A nanobody against a putative transcriptional regulator from Desulfitobacterium

The starting design was a 121-residue nanobody (VHH) that sat with all three CDR loops against its target, a putative transcriptional regulator from Desulfitobacterium (possibly a single domain of it). All structures and binding outcomes described here were computed, not measured.

Target sequence: MGVKNRLKEIRHQMFFDKKKDIAEFLGLAPANYSRYEHQHVQPSLEMALKMARKLNMKVEDIVYLEESPDE

Starting design: QVQLVESGGGLVQAGGSLRLSCAASGFTSSFARIHWYRQAPGKEREWVAAIVITIGRTHYADSVKGRFTISRDNAKNTVYLQMNSLKPEDTAVYYCNVQTGLIFRGGKQYWGQGTQVTVSS

Predicted starting complex, target first:
């Protein structure tokens, strides 16, 4: 159980063809964005809120708490 | 409830232009995506273009790139398809489609009734 994000799905559904395109849109270095998308690290609360503002989304649509599949 | 009303179709000569409108209401616009599809007689429905309503990002089928432009007027809850340099091959019924919300959060899909575009040679 832990925090996960939906950035890969969001990138595709918002038509960002390449990771660098959404990274530029979010004001992030492409390498840092890629670490988020691959779940190597999670955005801080502040970063998640900034992403939500730029994407015009709710923060809970971007990050979530992963639960067990049996729950 | 959700209503999609297409307009702006008609008969036009090859090389001409038309602007289609899709007036969309009855859903929240947050993270809505609007698509245009078309279906010619005897053919399968094909995707044409899309726009993400909240941030304005667009995407096009290769067959229409450079000729068609999708745009939005969020104040009027309307999406437009500007079709330039029309060819007889563009003749079809054009359908507006809206996908509300993210797919993984149970987003729903709705279709309009379609508007006829006929391009004469």
């Amino acid at each position: 159980m832990g925090v996960k994000n939906r950035l890969k799905e969001i990138r595709h559904q918002m038509f960002f063809d390449k990771k660098k395109d959404i990274a530029e849109f979010l004001g992030l270095a492409p390498a840092n964005y890629s670490r988020y998308e691959h779940q190597h690290v999670q955005p801080s609360l502040e970063m998640a809120l900034k992403m939500a503002r730029k994407l015009n989304m709710k923060v809970e649509d971007i990050v979530y708490l992963e639960e067990s599949p049996d729950e | 409830q959700v209503q999609l009303v297409e307009s702006g179709g008609g008969l036009v000569q090859a090389g001409g232009s038309l602007r289609l409108s899709c007036a969309a209401s009855g859903f929240t616009s947050s993270f809505a995506r609007i698509h245009w599809y078309r279906q010619a007689p005897g053919k399968e429905r094909e995707w044409v273009a899309a726009i993400v309503i909240t941030i304005g990002r667009t995407h096009y089928a290769d067959s229409v790139k450079g000729r068609f432009t999708i745009s939005r007027d969020n104040a009027k809850n309307t999406v437009y398809l500007q079709m330039n340099s029309l060819k007889p091959e563009d003749t079809a019924v054009y359908y507006c489609n809206v996908q509300t919300g993210l797919i993984f959060r149970g987003g729903k899909q709705y279709w309009g009734q379609g508007t006829q575009v006929t391009v004469s040679s």

Residues are numbered sequentially along each chain, not by an antibody scheme. CDR2 covered a hydrophobic patch: binder Ala50, Val52, Ile55 and His59 lay against a surface formed by target Met14, Phe15, Phe16, Phe25 and Leu55. Binder Arg57 hydrogen-bonded to the target backbone there, and binder Thr54 touched target Asn56.

In CDR1, Phe31 and Arg33 both met target Gln13. In CDR3, the backbone of Ile103 hydrogen-bonded to the same glutamine, Phe104 rested on target Arg6 and Glu9, and Arg105 formed a salt bridge with target Asp61. Each step was made on the best design so far and compared with it, and only improvements were carried forward.

Step 1. G107S, in CDR3, left computed binding about the same. Neither the glycine nor the serine made lasting contact with the target, so the added hydroxyl had no evident partner across the interface.

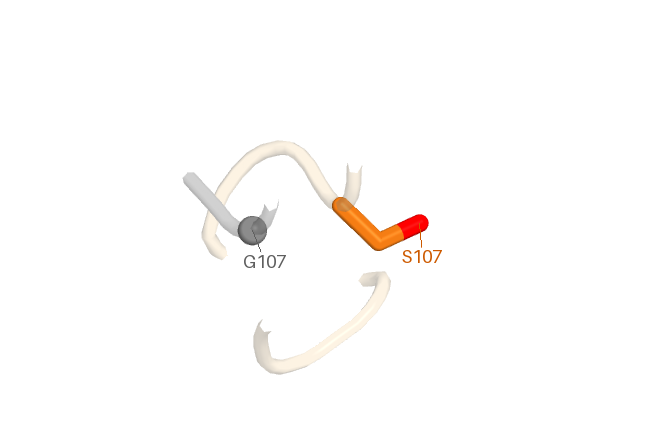
G107S, with no target residue near enough to draw; close-ups show the old side chain in gray, the new one in orange and any target residues in blue. Throughout, dashed lines are the polar contacts of just the one model drawn; the discussion ignores those that don't recur across predictions.

Step 2. F31M, in CDR1, was predicted to be harmless. The phenylalanine had touched target Gln13, Met14 and Met57, and methionine, also hydrophobic, kept the Met14 and Met57 contacts. Binder Leu102 picked up Gln13, while binder Arg57 lost its hydrogen bond to the Met14 backbone.

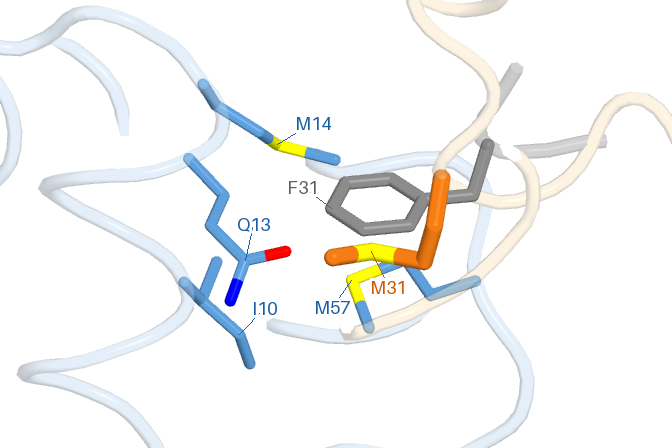
F31M beside target Ile10, Gln13, Met14 and Met57.

Step 3. With V52Y, in CDR2, computed binding went down. The valine had fitted against target Met14 and Phe15, and the tyrosine variant could not be placed reliably on the target. A large aromatic ring may not fit this space, though there were no new contacts to confirm that.

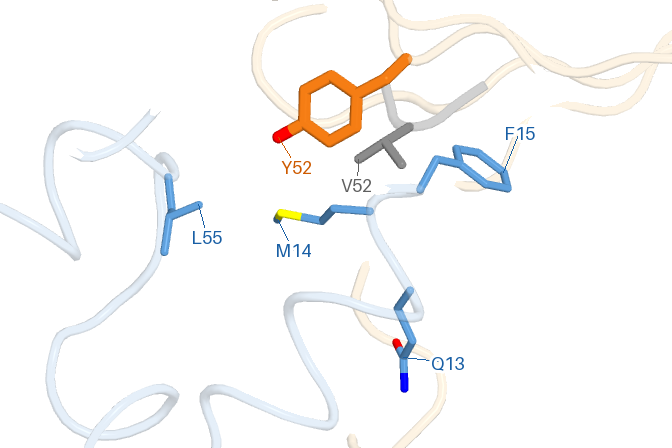
V52Y with target Gln13, Met14, Phe15 and Leu55.

Step 4. F31P was predicted to be tolerated. Of the phenylalanine's partners, proline kept only target Met14. Binder Arg33 left target Gln13 and binder Arg57 lost its bond to the Met14 backbone, but binder Ser30 gained a hydrogen bond to the backbone of target Asn56. Together with step 2, this suggested that position 31 did not need an aromatic ring.

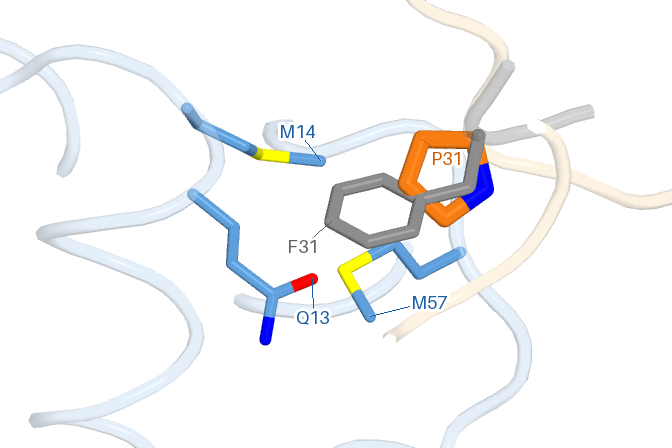
F31P near target Gln13, Met14 and Met57.

Step 5. R33G, in CDR1, made little difference to computed binding. Removing the side chain ended its contact with target Gln13, and binder Phe31 came away from target Met57. New contacts may have compensated: binder Trp47 met target Phe15, and binder Phe104 reached target Ile10.

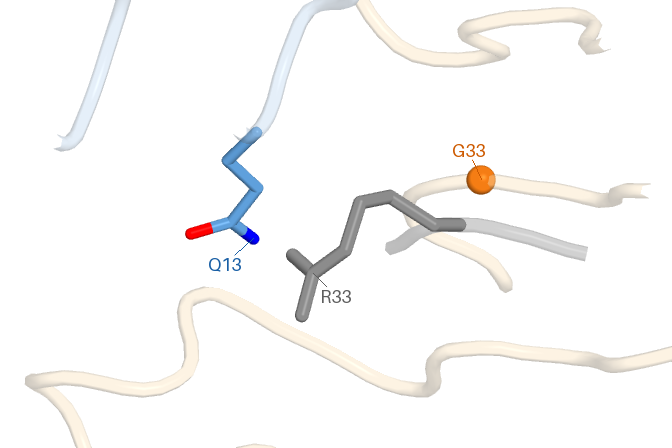
R33G next to target Gln13.

Step 6. R57V, in CDR2, was expected to hurt. The arginine had hydrogen-bonded to the backbone of target Met14 and Phe15 while lying against Phe16. The variant had no dependable modelled position. Valine is short and its side chain cannot donate hydrogen bonds, so losing that hold on the backbone was a likely cause.

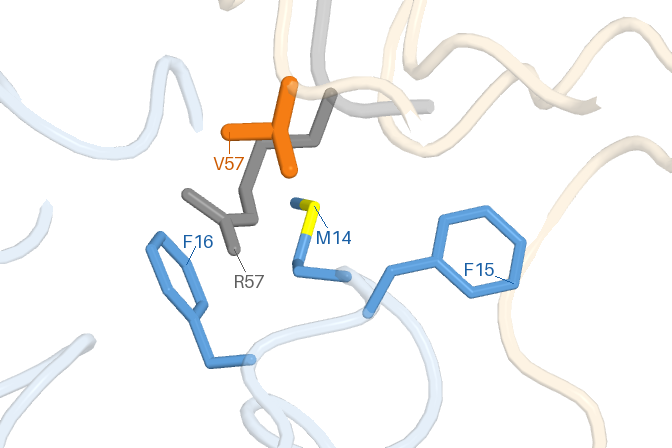
R57V with target Met14, Phe15 and Phe16.

Step 7. The V52T variant was predicted to bind more weakly, and its placement on the target was uncertain. Threonine has nearly the shape of valine but swaps a methyl for a hydroxyl, which is probably costly to bury against target Met14 and Phe15. With step 3, this pointed to a need for a side chain both compact and nonpolar.

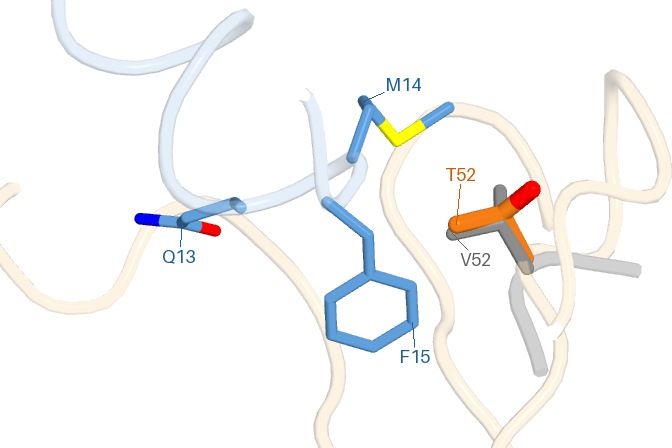
V52T beside target Gln13, Met14 and Phe15.

Step 8. T54N/L102S, in CDR2 and CDR3, was predicted to be tolerated. Where threonine had simply touched target Asn56, binder Asn54 hydrogen-bonded with it and reached target Met14. Binder Leu102 had only grazed target Ile10, Gln13, Met57 and Asp61, and serine made no persistent contact. The changes may each have been neutral or may have offset one another.

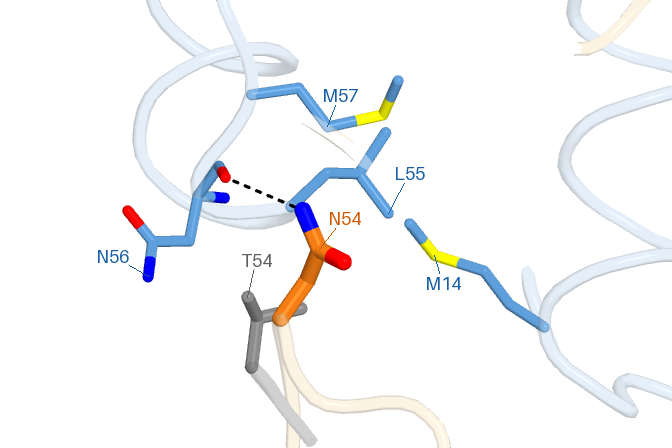
T54N with target Met14, Leu55, Asn56 and Met57.

Step 9. With F104G, in CDR3, computed binding went up, and the variant became the best design so far. Glycine gave up the ring's contacts with target Arg6 and Glu9, but binder Leu102 now settled against Glu9, Ile10 and Gln13 on the target helix. Removing the ring, or making the loop more flexible, probably let the leucine move in. The gain came despite lost packing of binder Arg33 on target Gln13 and of binder Ile55 on target Met14.

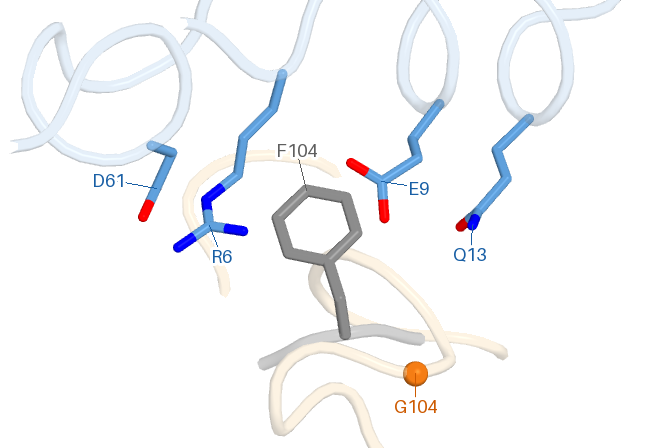
F104G near target Arg6, Glu9, Gln13 and Asp61.

Step 10. I103V, in CDR3, left computed binding essentially unchanged. Valine kept the backbone hydrogen bond to target Gln13 and also lay against that residue, while binder His35 lost touch with target Phe15. A bond made by the main chain can survive a conservative side-chain swap, which may explain the tolerance.

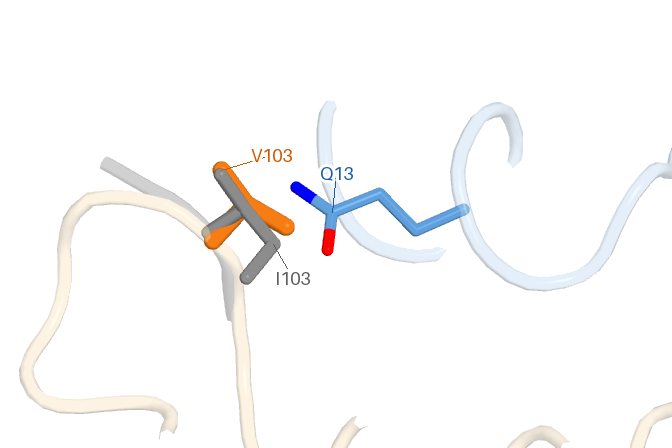
I103V next to target Gln13.

Step 11. R33W/L102P was predicted to be damaging. Binder Arg33 had been hydrogen-bonded to target Gln13, and binder Leu102 had covered target Arg6, Glu9, Ile10 and Gln13. No trustworthy arrangement emerged for the variant. Proline could have distorted CDR3, or tryptophan could have crowded the interface, but the effects were not separated.

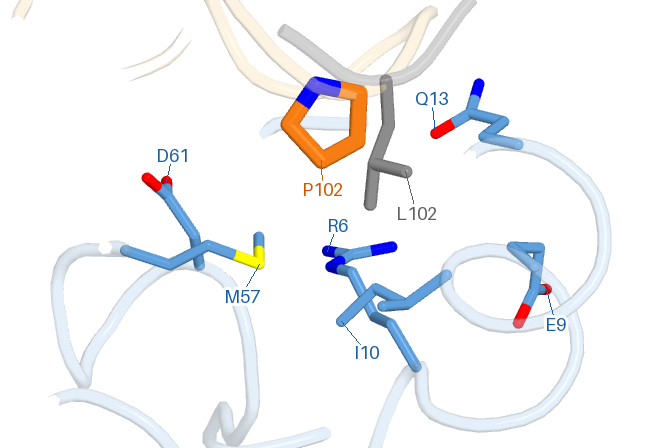
L102P with target Arg6, Glu9, Ile10, Gln13, Met57 and Asp61.

Step 12. Computed binding went down with V52P/L102M. The pair altered both the valine against target Met14 and Phe15 and the leucine against the target helix, and the resulting complex was too uncertain to interpret. Earlier results at position 52 made the proline a reasonable suspect, without clearing the methionine.

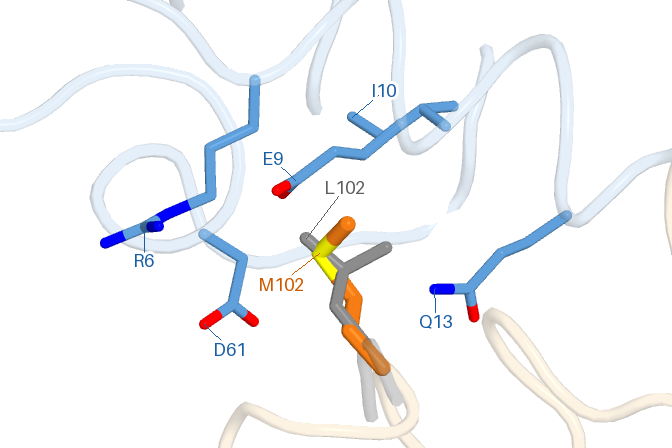
L102M beside target Arg6, Glu9, Ile10, Gln13 and Asp61.

Step 13. L102K/R105L, both in CDR3, was expected to hurt. Neither new side chain stayed in contact with the target. The packing of binder Leu102 was gone, as were the salt bridge that binder Arg105 had by then formed with target Glu9 and the backbone bond from binder Ile103 to target Gln13. Removing Arg105 also took a positive charge away from target Arg6, but any relief was apparently outweighed.

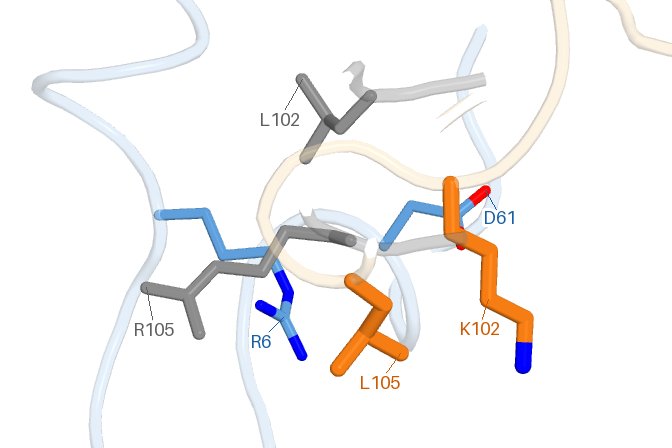
L102K/R105L near target Arg6 and Asp61, with the old binder laid onto the new pose.

Step 14. L102F was predicted to be advantageous and was carried forward with F104G. Phenylalanine kept the contacts with target Arg6, Glu9 and Ile10, while binder Ile103 took over the packing against target Gln13 and binder His35 left target Phe15. The broader ring may have covered Ile10 and the aliphatic stems of the charged residues more fully, although the contacts alone did not explain the gain.

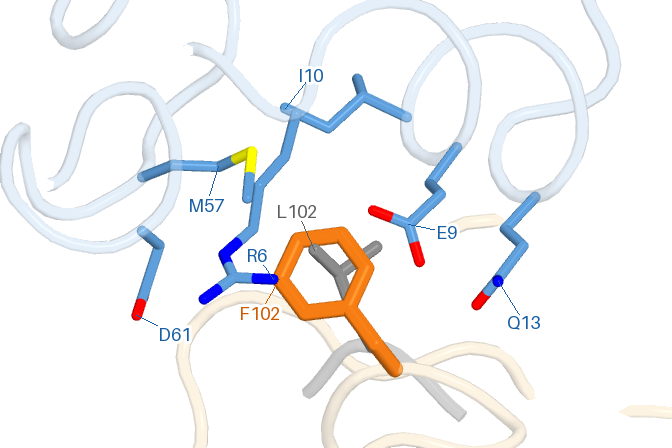
L102F with target Arg6, Glu9, Ile10, Gln13, Met57 and Asp61.

Step 15. The I55V/F102W variant was predicted to bind far more weakly. Binder Ile55 had reached target Phe16, Phe25 and Leu55, and binder Phe102 had lain on target Arg6, Glu9 and Ile10. The variant could not be positioned with confidence. Valine may have underfilled one site and tryptophan overfilled the other, and either or both could account for the large loss.

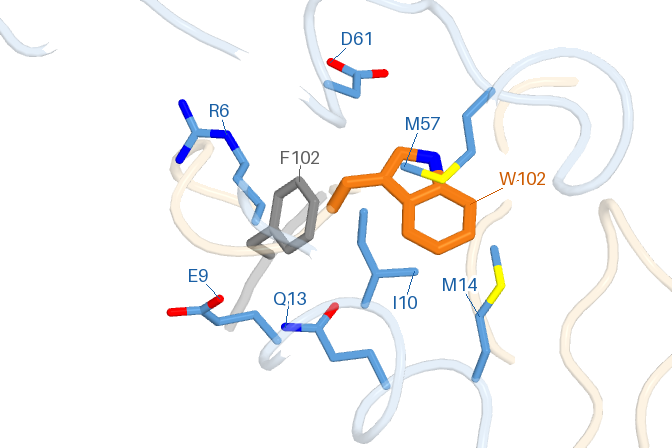
F102W among target Arg6, Glu9, Ile10, Gln13, Met14, Met57 and Asp61.

Step 16. The F31N/T54S variant was predicted to bind more tightly, and both changes were kept. Binder Asn31 retained only target Met57 from the ring's contacts. Binder Ser54 still touched target Asn56, now with a hydrogen bond from its own backbone, and also bonded to the backbone of target Leu55. Binder Arg57 regained its bond to the target Met14 backbone, while binder Arg33 traded its hydrogen bond to target Gln13 for packing. Better hydrogen bonding along CDR2 was a plausible reason, but neither change was tested alone.

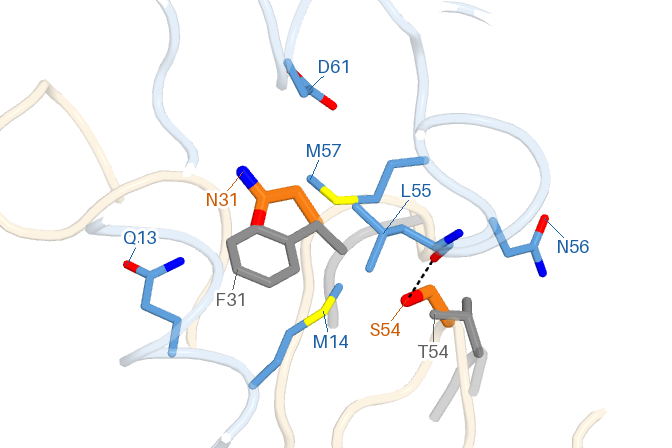
F31N/T54S with target Gln13, Met14, Leu55, Asn56, Met57 and Asp61.

Step 17. S54N was predicted to be harmful. Asparagine kept the backbone hydrogen bond to target Asn56 and touched target Met14, but lost the packing on Asn56 and the bond to the target Leu55 backbone. A new backbone bond from binder Gly101 to target Gln13 did not make up the difference. Asparagine had been tolerated in place of threonine in step 8, but here the smaller serine seemed to fit better.

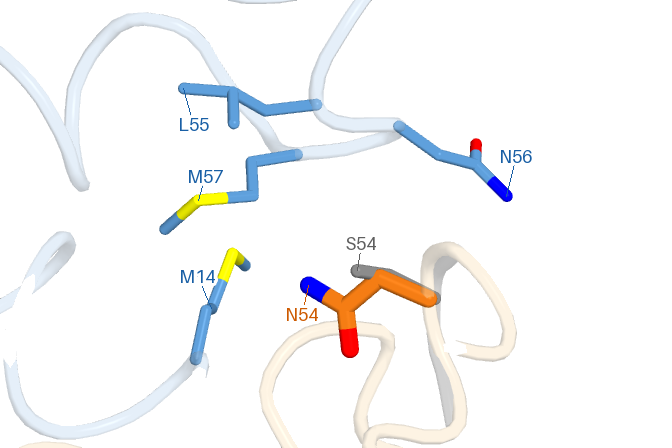
S54N beside target Met14, Leu55, Asn56 and Met57.

Step 18. G107S was tried on this later design, and computed binding went down. As in step 1, neither residue held a contact with the target. This time binder Phe102 exchanged target Glu9 for Met57, and binder Asn31 lost Met57. The effect was probably indirect, with the altered CDR3 perhaps relying more on glycine's backbone freedom than the starting loop had.

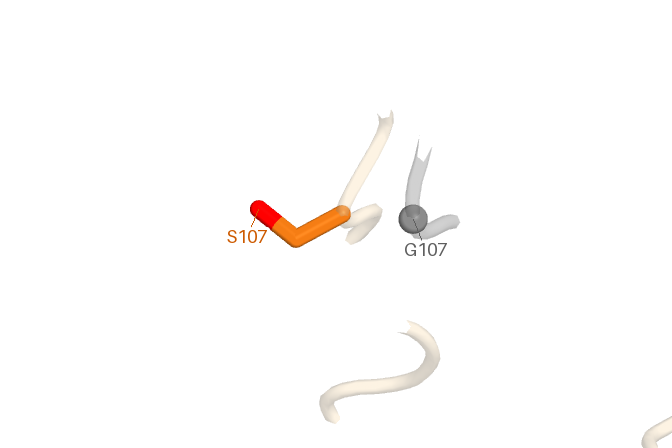
G107S, with no target residue close enough to be shown.

The best design overall was that of step 16, carrying F31N/T54S/L102F/F104G. It was predicted to bind far more tightly than the starting design, and its modelled interface was moderately confident.

Final design: QVQLVESGGGLVQAGGSLRLSCAASGFTSSNARIHWYRQAPGKEREWVAAIVISIGRTHYADSVKGRFTISRDNAKNTVYLQMNSLKPEDTAVYYCNVQTGFIGRGGKQYWGQGTQVTVSS

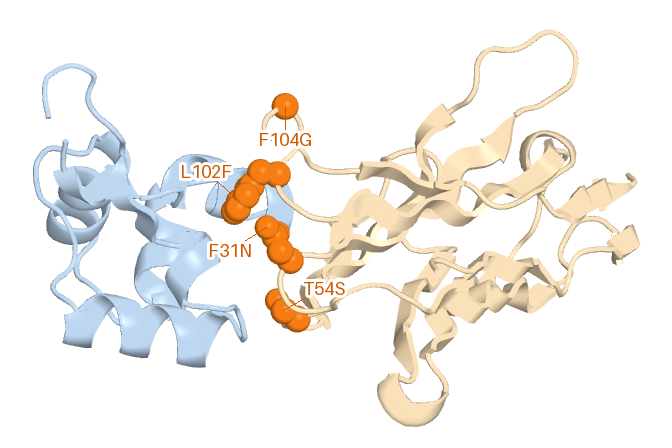
The whole final complex, with the target in pale blue, the binder in pale orange and the side chains that differ from the start as orange spheres.

The predictions favored a close nonpolar fit around target Met14, Phe15 and Phe16. Binder Val52 and Ile55 supplied it, with Trp47, Ala50 and His59 also lining Phe15. Position 52 did best as valine, faring worse with either a bulky or a polar replacement. Shortening Ile55 was suspect, though tested only in a pair. Beside this patch, the predictions favored hydrogen bonds to the target backbone, from a long donor at binder position 57 (arginine) and a small polar residue at 54 (serine).

Against target Arg6, Glu9 and Ile10, the favored arrangement was phenylalanine at binder position 102 with glycine at 104. It was accompanied by the backbone bond from binder position 103, where isoleucine or valine served, to target Gln13, and by the salt bridge from binder Arg105 to target Glu9. Once position 102 was engaged, variants with proline, methionine, lysine or tryptophan there all lost computed binding, each alongside a second change.

CDR1 was more forgiving, as position 31 accepted several side chains and position 33 tolerated glycine in the starting design. Such tolerance could depend on the rest of the binder, however: in the remodelled CDR3, the predictions favored keeping Gly107, even though it made no lasting contact with the target.